# Reshaping a minibinder against a Paraflavitalea SRPBCC protein

An exposed protein surface asks a binder to do two kinds of chemistry at once: shelter greasy side chains from water and satisfy the polar groups beside them. This site, on an SRPBCC family protein from Paraflavitalea, combines strands, loops and a helical segment bearing proline and tyrosine.

Target sequence: MEKTITKSIEINTSAAKVWNALINPNLIPQYLPGVEVVSDWKPGSSVQYIHREGGMEIIDKGIVLDAVSPHLLRHTYWTPYSGLEDLPDNYTTITMSLKETNNKTVLTIQQTNFRSEDWWRNSMAGWEDVLVTIKRIIEATSAVG

Starting binder, 63 residues: MEEKKKYIVELGKGVEIILYLTEKESKVLFDALEEKGVTINEFFRSQKDFFGALKEILKPAHQ

This is the structural model for those sequences.
Amino acid sequence: MEKTITKSIEINTSAAKVWNALINPNLIPQYLPGVEVVSDWKPGSSVQYIHREGGMEIIDKGIVLDAVSPHLLRHTYWTPYSGLEDLPDNYTTITMSLKETNNKTVLTIQQTNFRSEDWWRNSMAGWEDVLVTIKRIIEATSAVG
Amino acid sequence: MEEKKKYIVELGKGVEIILYLTEKESKVLFDALEEKGVTINEFFRSQKDFFGALKEILKPAHQ
Repeated sequence: MEKTITKSIEINTSAAKVWNALINPNLIPQYLPGVEVVSDWKPGSSVQYIHREGGMEIIDKGIVLDAVSPHLLRHTYWTPYSGLEDLPDNYTTITMSLKETNNKTVLTIQQTNFRSEDWWRNSMAGWEDVLVTIKRIIEATSAVG
Repeated sequence: MEEKKKYIVELGKGVEIILYLTEKESKVLFDALEEKGVTINEFFRSQKDFFGALKEILKPAHQ
């Protein structure tokens, strides 16, 4: 049985603002502390999430598959924490979908092709916290106006 | 201004993590690795939490 993750959260803002939080290197460190993102978000380009803490640097890697603002962001994803070799077949695929209705946006994430049960389990716990934090940050900046 | 030295830790074929350590941190790390009887690569290959493992082994350097 293939391991996957699907999680959703409703954010009281526009899809454009949620999109900005997903791709903007100035916002990403606010919900992923110590993480720098490097990508031009063009299909075919690389994406890197560079984690820095305590004198260690760990680079998560991926390739952008789709970037259709403000609805769909898809990229592959691999991390040294996966315990798997850095080979294309060991990459998961992350899909982030945005659907706006009545000034509210549902962000749905899906991550597929997990080839390690430990990686899948750890990622599931991580997504819950990240989604709540994204919502809090976006709604705090949107409340003023 | 305190200089940091770069170490590349090889976790397996094509997989690396990078350390940037001061001289004091480097001494603490390698002294601890010697006590454990393992190389830097062997130590980190056995870990599930790389950041936590480094923080723990470097505790004497940060007290």

All structures and outcomes here were computed, with a prediction rather than an assay deciding each verdict. In each round, a script mutated the best design so far, called the incumbent. Target residues are always identified as such; all others are the binder's.

## Round 1: E16D/I17L

In the binder's second strand, E16 grazed target P80, while I17 rested against target M56, I58 and P80. With E16D/I17L in place, predicted binding was weaker than for the starting design. Neither new residue held on to target P80, and F51 stopped packing against target Y81. Leucine's different branching may have fitted less well, but the mutations were not tested separately.

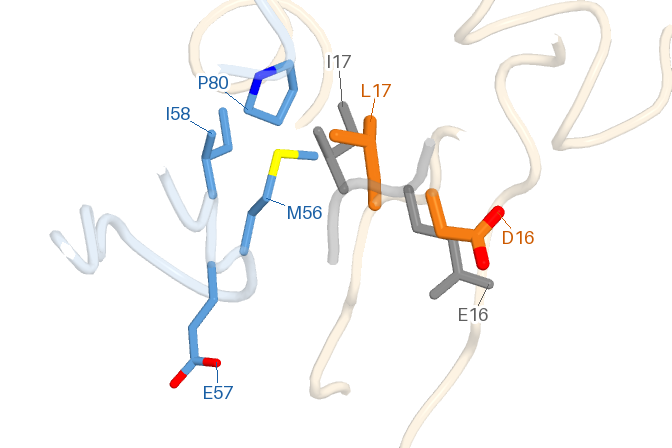
E16D/I17L beside target M56, E57, I58 and P80, with old side chains gray, new ones orange and target residues blue. Here and below, any dashes link polar atoms that lie close in one sampled model; the text follows the consensus of the predictions, so the two can differ.

## Round 2: L19D

L19, further along that strand, lay against target M56. The L19D variant was predicted to underperform the incumbent by a wide margin. No reliable bound arrangement emerged, plausibly because a carboxylate is costly to bury against methionine.

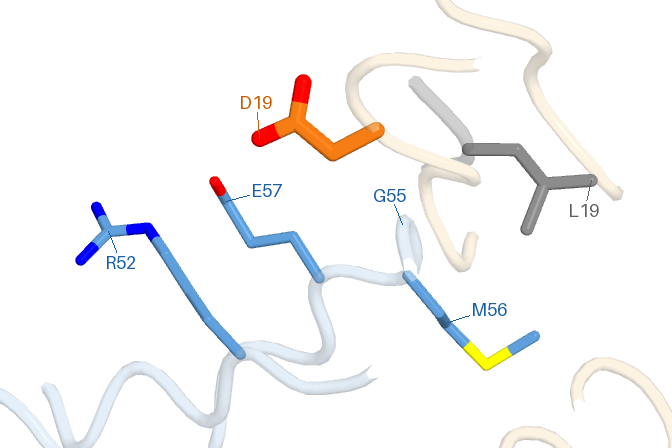
L19D overlaid on the incumbent's pose, near target R52, G55, M56 and E57.

## Round 3: V15F

V15, also in the second strand, nestled against target W78 and P80. Calculations indicated that V15F strongly disfavored complex formation. The model could not place the variant with confidence, suggesting that a phenyl ring was too large for this space.

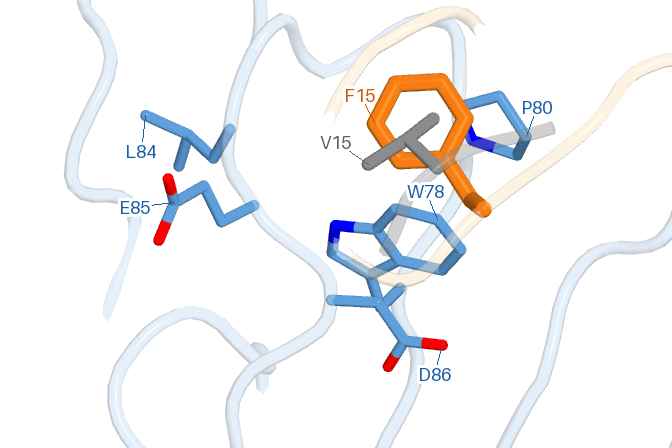
V15F with target W78, P80, L84, E85 and D86.

## Round 4: L19M

L19M offered target M56 a flexible, unbranched neighbor in place of leucine. The variant's predicted engagement with the target faded. M19 still met target M56 and K13 gained a backbone hydrogen bond with target D86, but F51 lost its packing and hydrogen bond with target Y81. Leucine's shape, as well as its hydrophobicity, probably mattered.

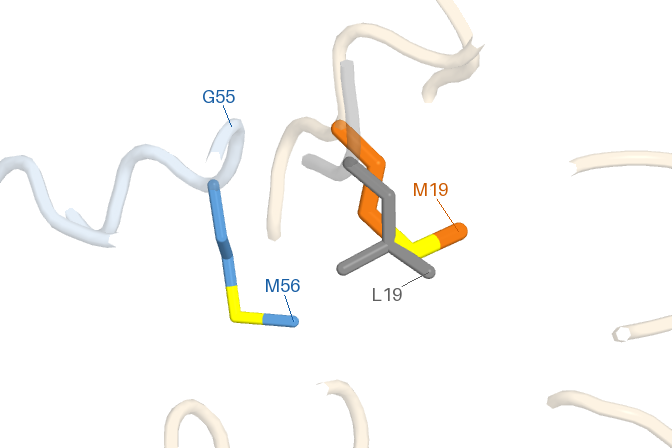
L19M next to target G55 and M56.

## Round 5: D49E

D49, in the loop before the third helix, only brushed target Y81. Predicted binding after D49E was far worse than the incumbent's, and the complex could not be modelled confidently. So marginal a contact does not explain this, although aspartate often stabilizes the start of a helix better than glutamate does.

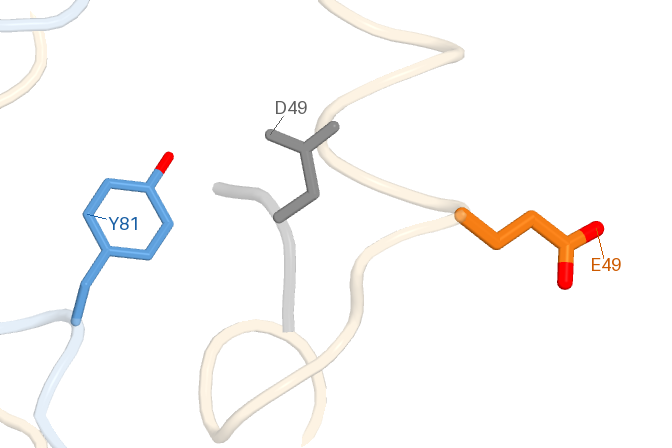
D49E superimposed on the incumbent's pose, near target Y81.

## Round 6: F51M

F51, in the third helix, touched target H51, E53, M56, I58 and Y81, and its backbone hydrogen-bonded to that tyrosine. F51M was predicted to favor binding and became the incumbent. Methionine gave up packing against target Y81 but kept the other interactions and reached target R52. A flexible chain may have followed this uneven surface better than a rigid ring.

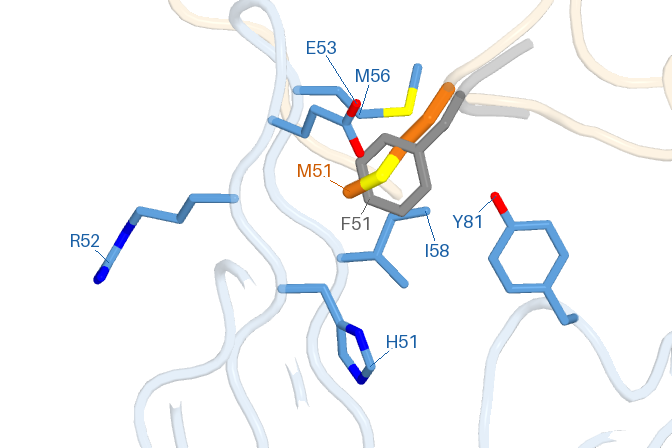
F51M among target H51, R52, E53, M56, I58 and Y81.

## Round 7: K13I/L19Q

The loop residue K13 leaned on target E85, and L19 on target M56. With K13I/L19Q in place, computed binding was much weaker than the incumbent's. No dependable complex resulted. Losing a positive charge near glutamate, putting a polar amide against methionine, or both could have been responsible.

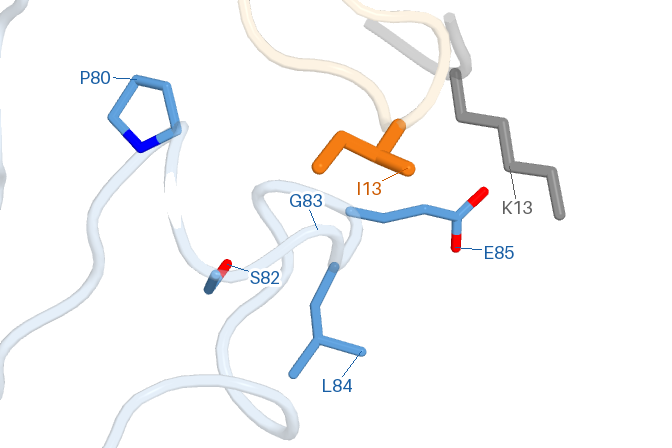
K13I laid onto the incumbent's pose, near target P80, G83, L84 and E85.

## Round 8: I17V

I17 now contacted target M56 and I58, and I17V shortened it by a carbon. The variant underperformed the incumbent in the prediction. Valine kept both partners, and L54 additionally met target G55, but the smaller side chain presumably filled the space less completely.

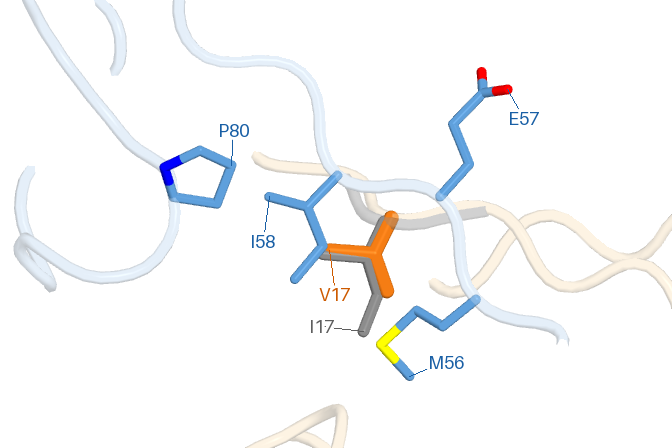
I17V facing target M56, E57, I58 and P80.

## Round 9: G12L

G12, in the first strand, had no lasting contact with the target. Calculations indicated that G12L favored complex formation, so it joined F51M in the incumbent. Leucine settled against target G83, while K13 let go of target E85. Because glycine leaves its backbone exposed, the target loop likely offered room for a nonpolar side chain.

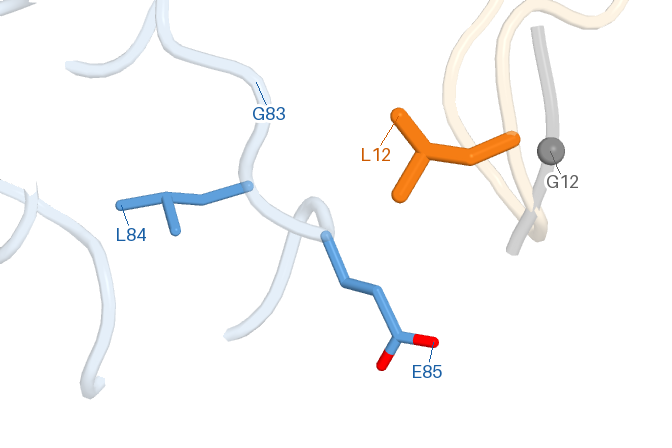
G12L beside target G83, L84 and E85.

## Round 10: L12G/K48H

L12 covered target G83, while the loop residue K48 skimmed target Y81. The L12G/K48H variant's modelled engagement faded sharply. Position 12 lost its contact and H48 remained peripheral. K13 returned to target E85, but V15 left that residue and I18 stopped packing against target E57. Undoing the previous gain probably contributed, though histidine's share is unknown.

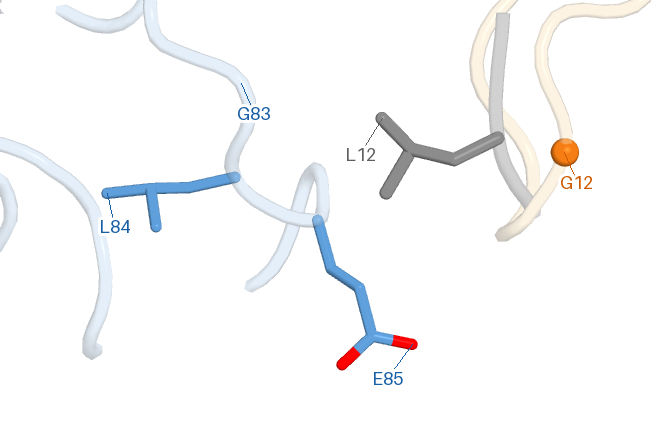
L12G with target G83, L84 and E85.

## Round 11: F50V/L54I

In the third helix, F50 contacted target M56, I58 and Y81, with a backbone hydrogen bond to the last, and L54 touched target M56. Predicted binding after F50V/L54I was far worse than the incumbent's. The binder's placement became uncertain. Both replacements branch at the beta carbon, which helices tolerate poorly, and valine also removed bulk, so either could have hurt.

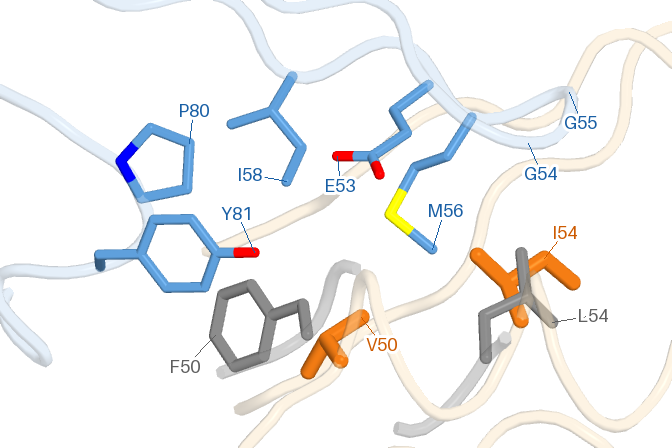
F50V/L54I near target M56, I58, P80 and Y81.

## Round 12: I17K/I18A

I17 sat against target M56 and I58, while I18 packed against target E57 and shared a backbone hydrogen bond with it. I17K/I18A was predicted to disfavor binding severely, leaving no credible bound model. Lysine would bring charge into a nonpolar patch, and alanine might weaken the strand; their effects could not be separated.

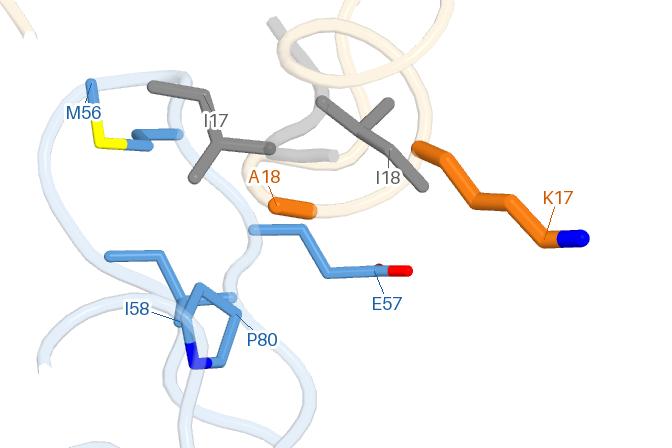
I17K/I18A overlaid on the incumbent's pose, by target M56, E57, I58 and P80.

## Round 13: E10H/I18T

E10, in the first strand, made no persistent target contact, whereas I18 met target E57 through both backbone and side chain. With E10H/I18T in place, predicted binding was stronger, and both mutations entered the incumbent. T18 kept the hydrogen bond without the packing, H10 stayed clear of the target, and I17 regained target P80. Threonine suits strands and may be a better neighbor for glutamate, but neither mutation can be credited alone.

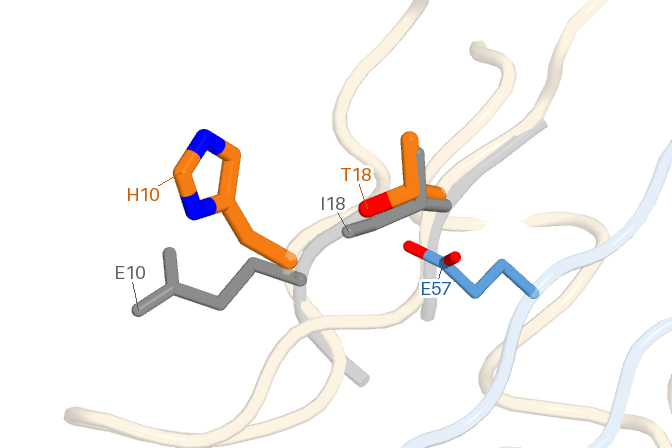
E10H/I18T, shown with target E57.

## Round 14: K48F

K48 lay at the fringe of target Y81. The K48F variant was predicted to underperform the incumbent. Phenylalanine made no closer contact than lysine had, so the contacts leave the decline unexplained.

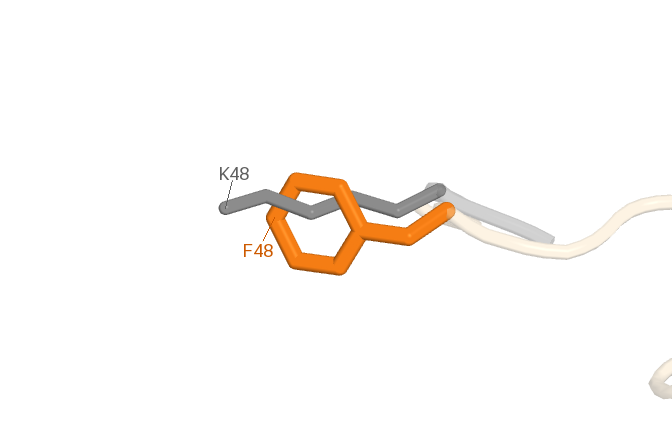
K48F, with no target residue near enough to be drawn.

## Round 15: L54K

L54 pressed against target M56 from the third helix. Calculations indicated that L54K heavily disfavored complex formation. No convincing bound structure was found, consistent with a charge disrupting the nonpolar cluster around that methionine.

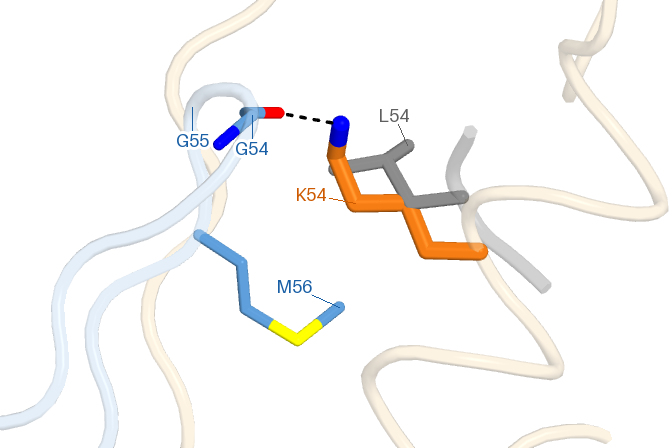
L54K near target G54, G55 and M56.

## Round 16: I17H/L54H

I17 spanned target M56, I58 and P80, and L54 also touched target M56. The I17H/L54H variant's predicted engagement dropped steeply, with no trustworthy model of the complex. Polar imidazole rings were probably poor substitutes for aliphatic chains, although the damage could not be assigned to either position.

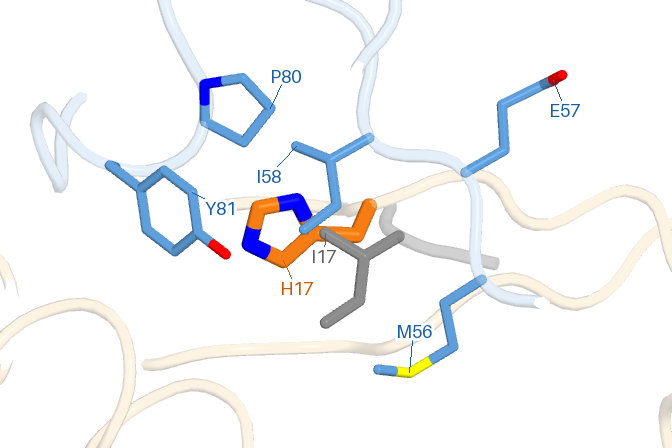
I17H with target M56, E57, I58, P80 and Y81.

## Round 17: F50P

F50 lay across target M56, I58 and Y81. Computed binding after F50P was worse than the incumbent's. Proline retained target M56 and Y81 but no longer reached target I58, suggesting that the aromatic ring's reach was useful.

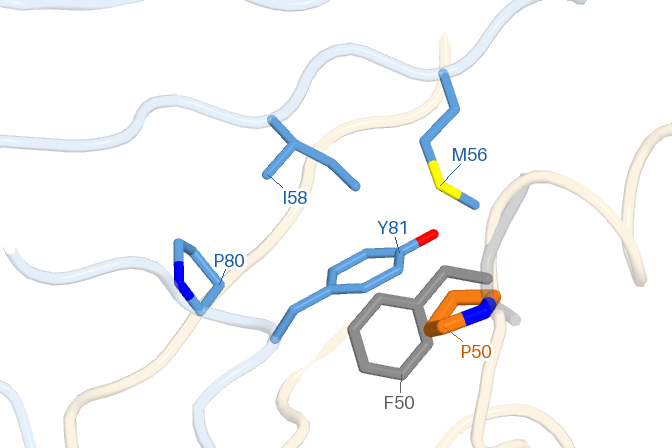
F50P against target M56, I58, P80 and Y81.

## Round 18: L11A

L11, in the first strand, made only glancing contact with target P80. L11A was predicted to disfavor binding strongly. Alanine lost that contact, and I17 separated from target I58 and P80. New interactions of K13 with target E85, F50 with target P80, and Y20 with target E57 (a hydrogen bond) did not compensate. L11 may have braced the residues that did the packing.

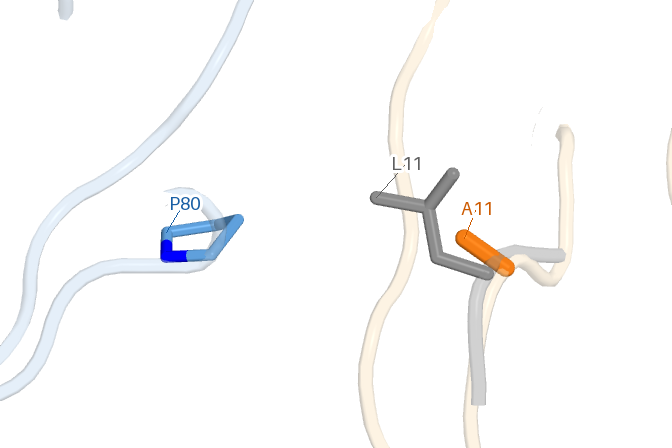
L11A near target P80.

## Round 19: F50Y

F50Y added a hydroxyl to the ring touching target M56, I58 and Y81. With it in place, predicted binding was about the same, and the incumbent was retained. Tyrosine kept the same partners, so the ring apparently did the work.

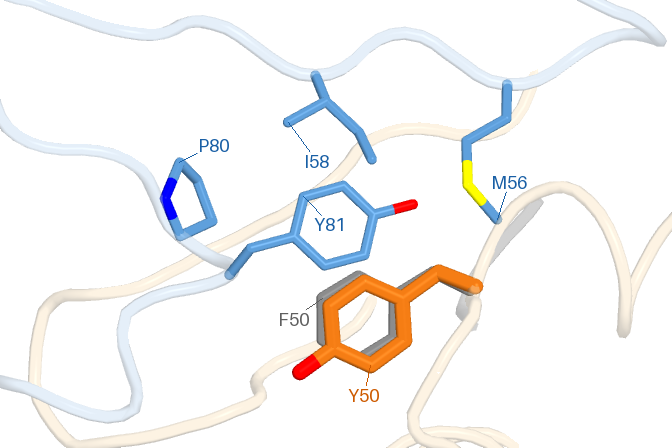
F50Y alongside target M56, I58, P80 and Y81.

## What this target wants from a binder

The best design came from round 13 and carried E10H/G12L/I18T/F51M. Its interface was confidently modelled, and its predicted binding was far better than that of the starting design.

Final binder: MEEKKKYIVHLLKGVEITLYLTEKESKVLFDALEEKGVTINEFFRSQKDFMGALKEILKPAHQ

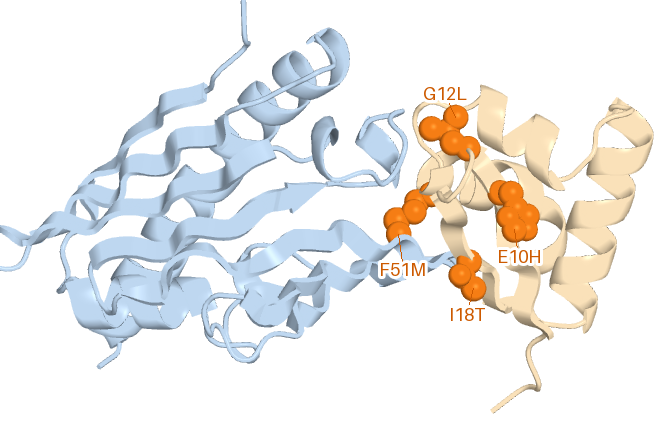
The final complex, with the target pale blue, the binder pale orange and the changed side chains as orange spheres.

The predictions favor a nonpolar enclosure for target M56, built from I17, L19, F44, F50, M51 and L54. Isoleucine fared best at 17 and leucine at 19. Position 50 accepted phenylalanine or tyrosine, while 51 preferred flexible methionine to phenylalanine.

Alongside, the backbones of T18 and Y20 hydrogen-bonded to target E57 and G55, and position 18 accommodated a small polar side chain. At the other end of the site, the predictions favor compact valine at 15 against target W78 and P80, and leucine at 12 over target G83 and L84.

They argue against charged or polar residues at 17, 19 and 54, a bulky ring at 15, and trimming 17 or 50. Changes at L11, K48 and D49 also lowered predicted binding, so a residue that hardly meets the target should not be assumed free to change.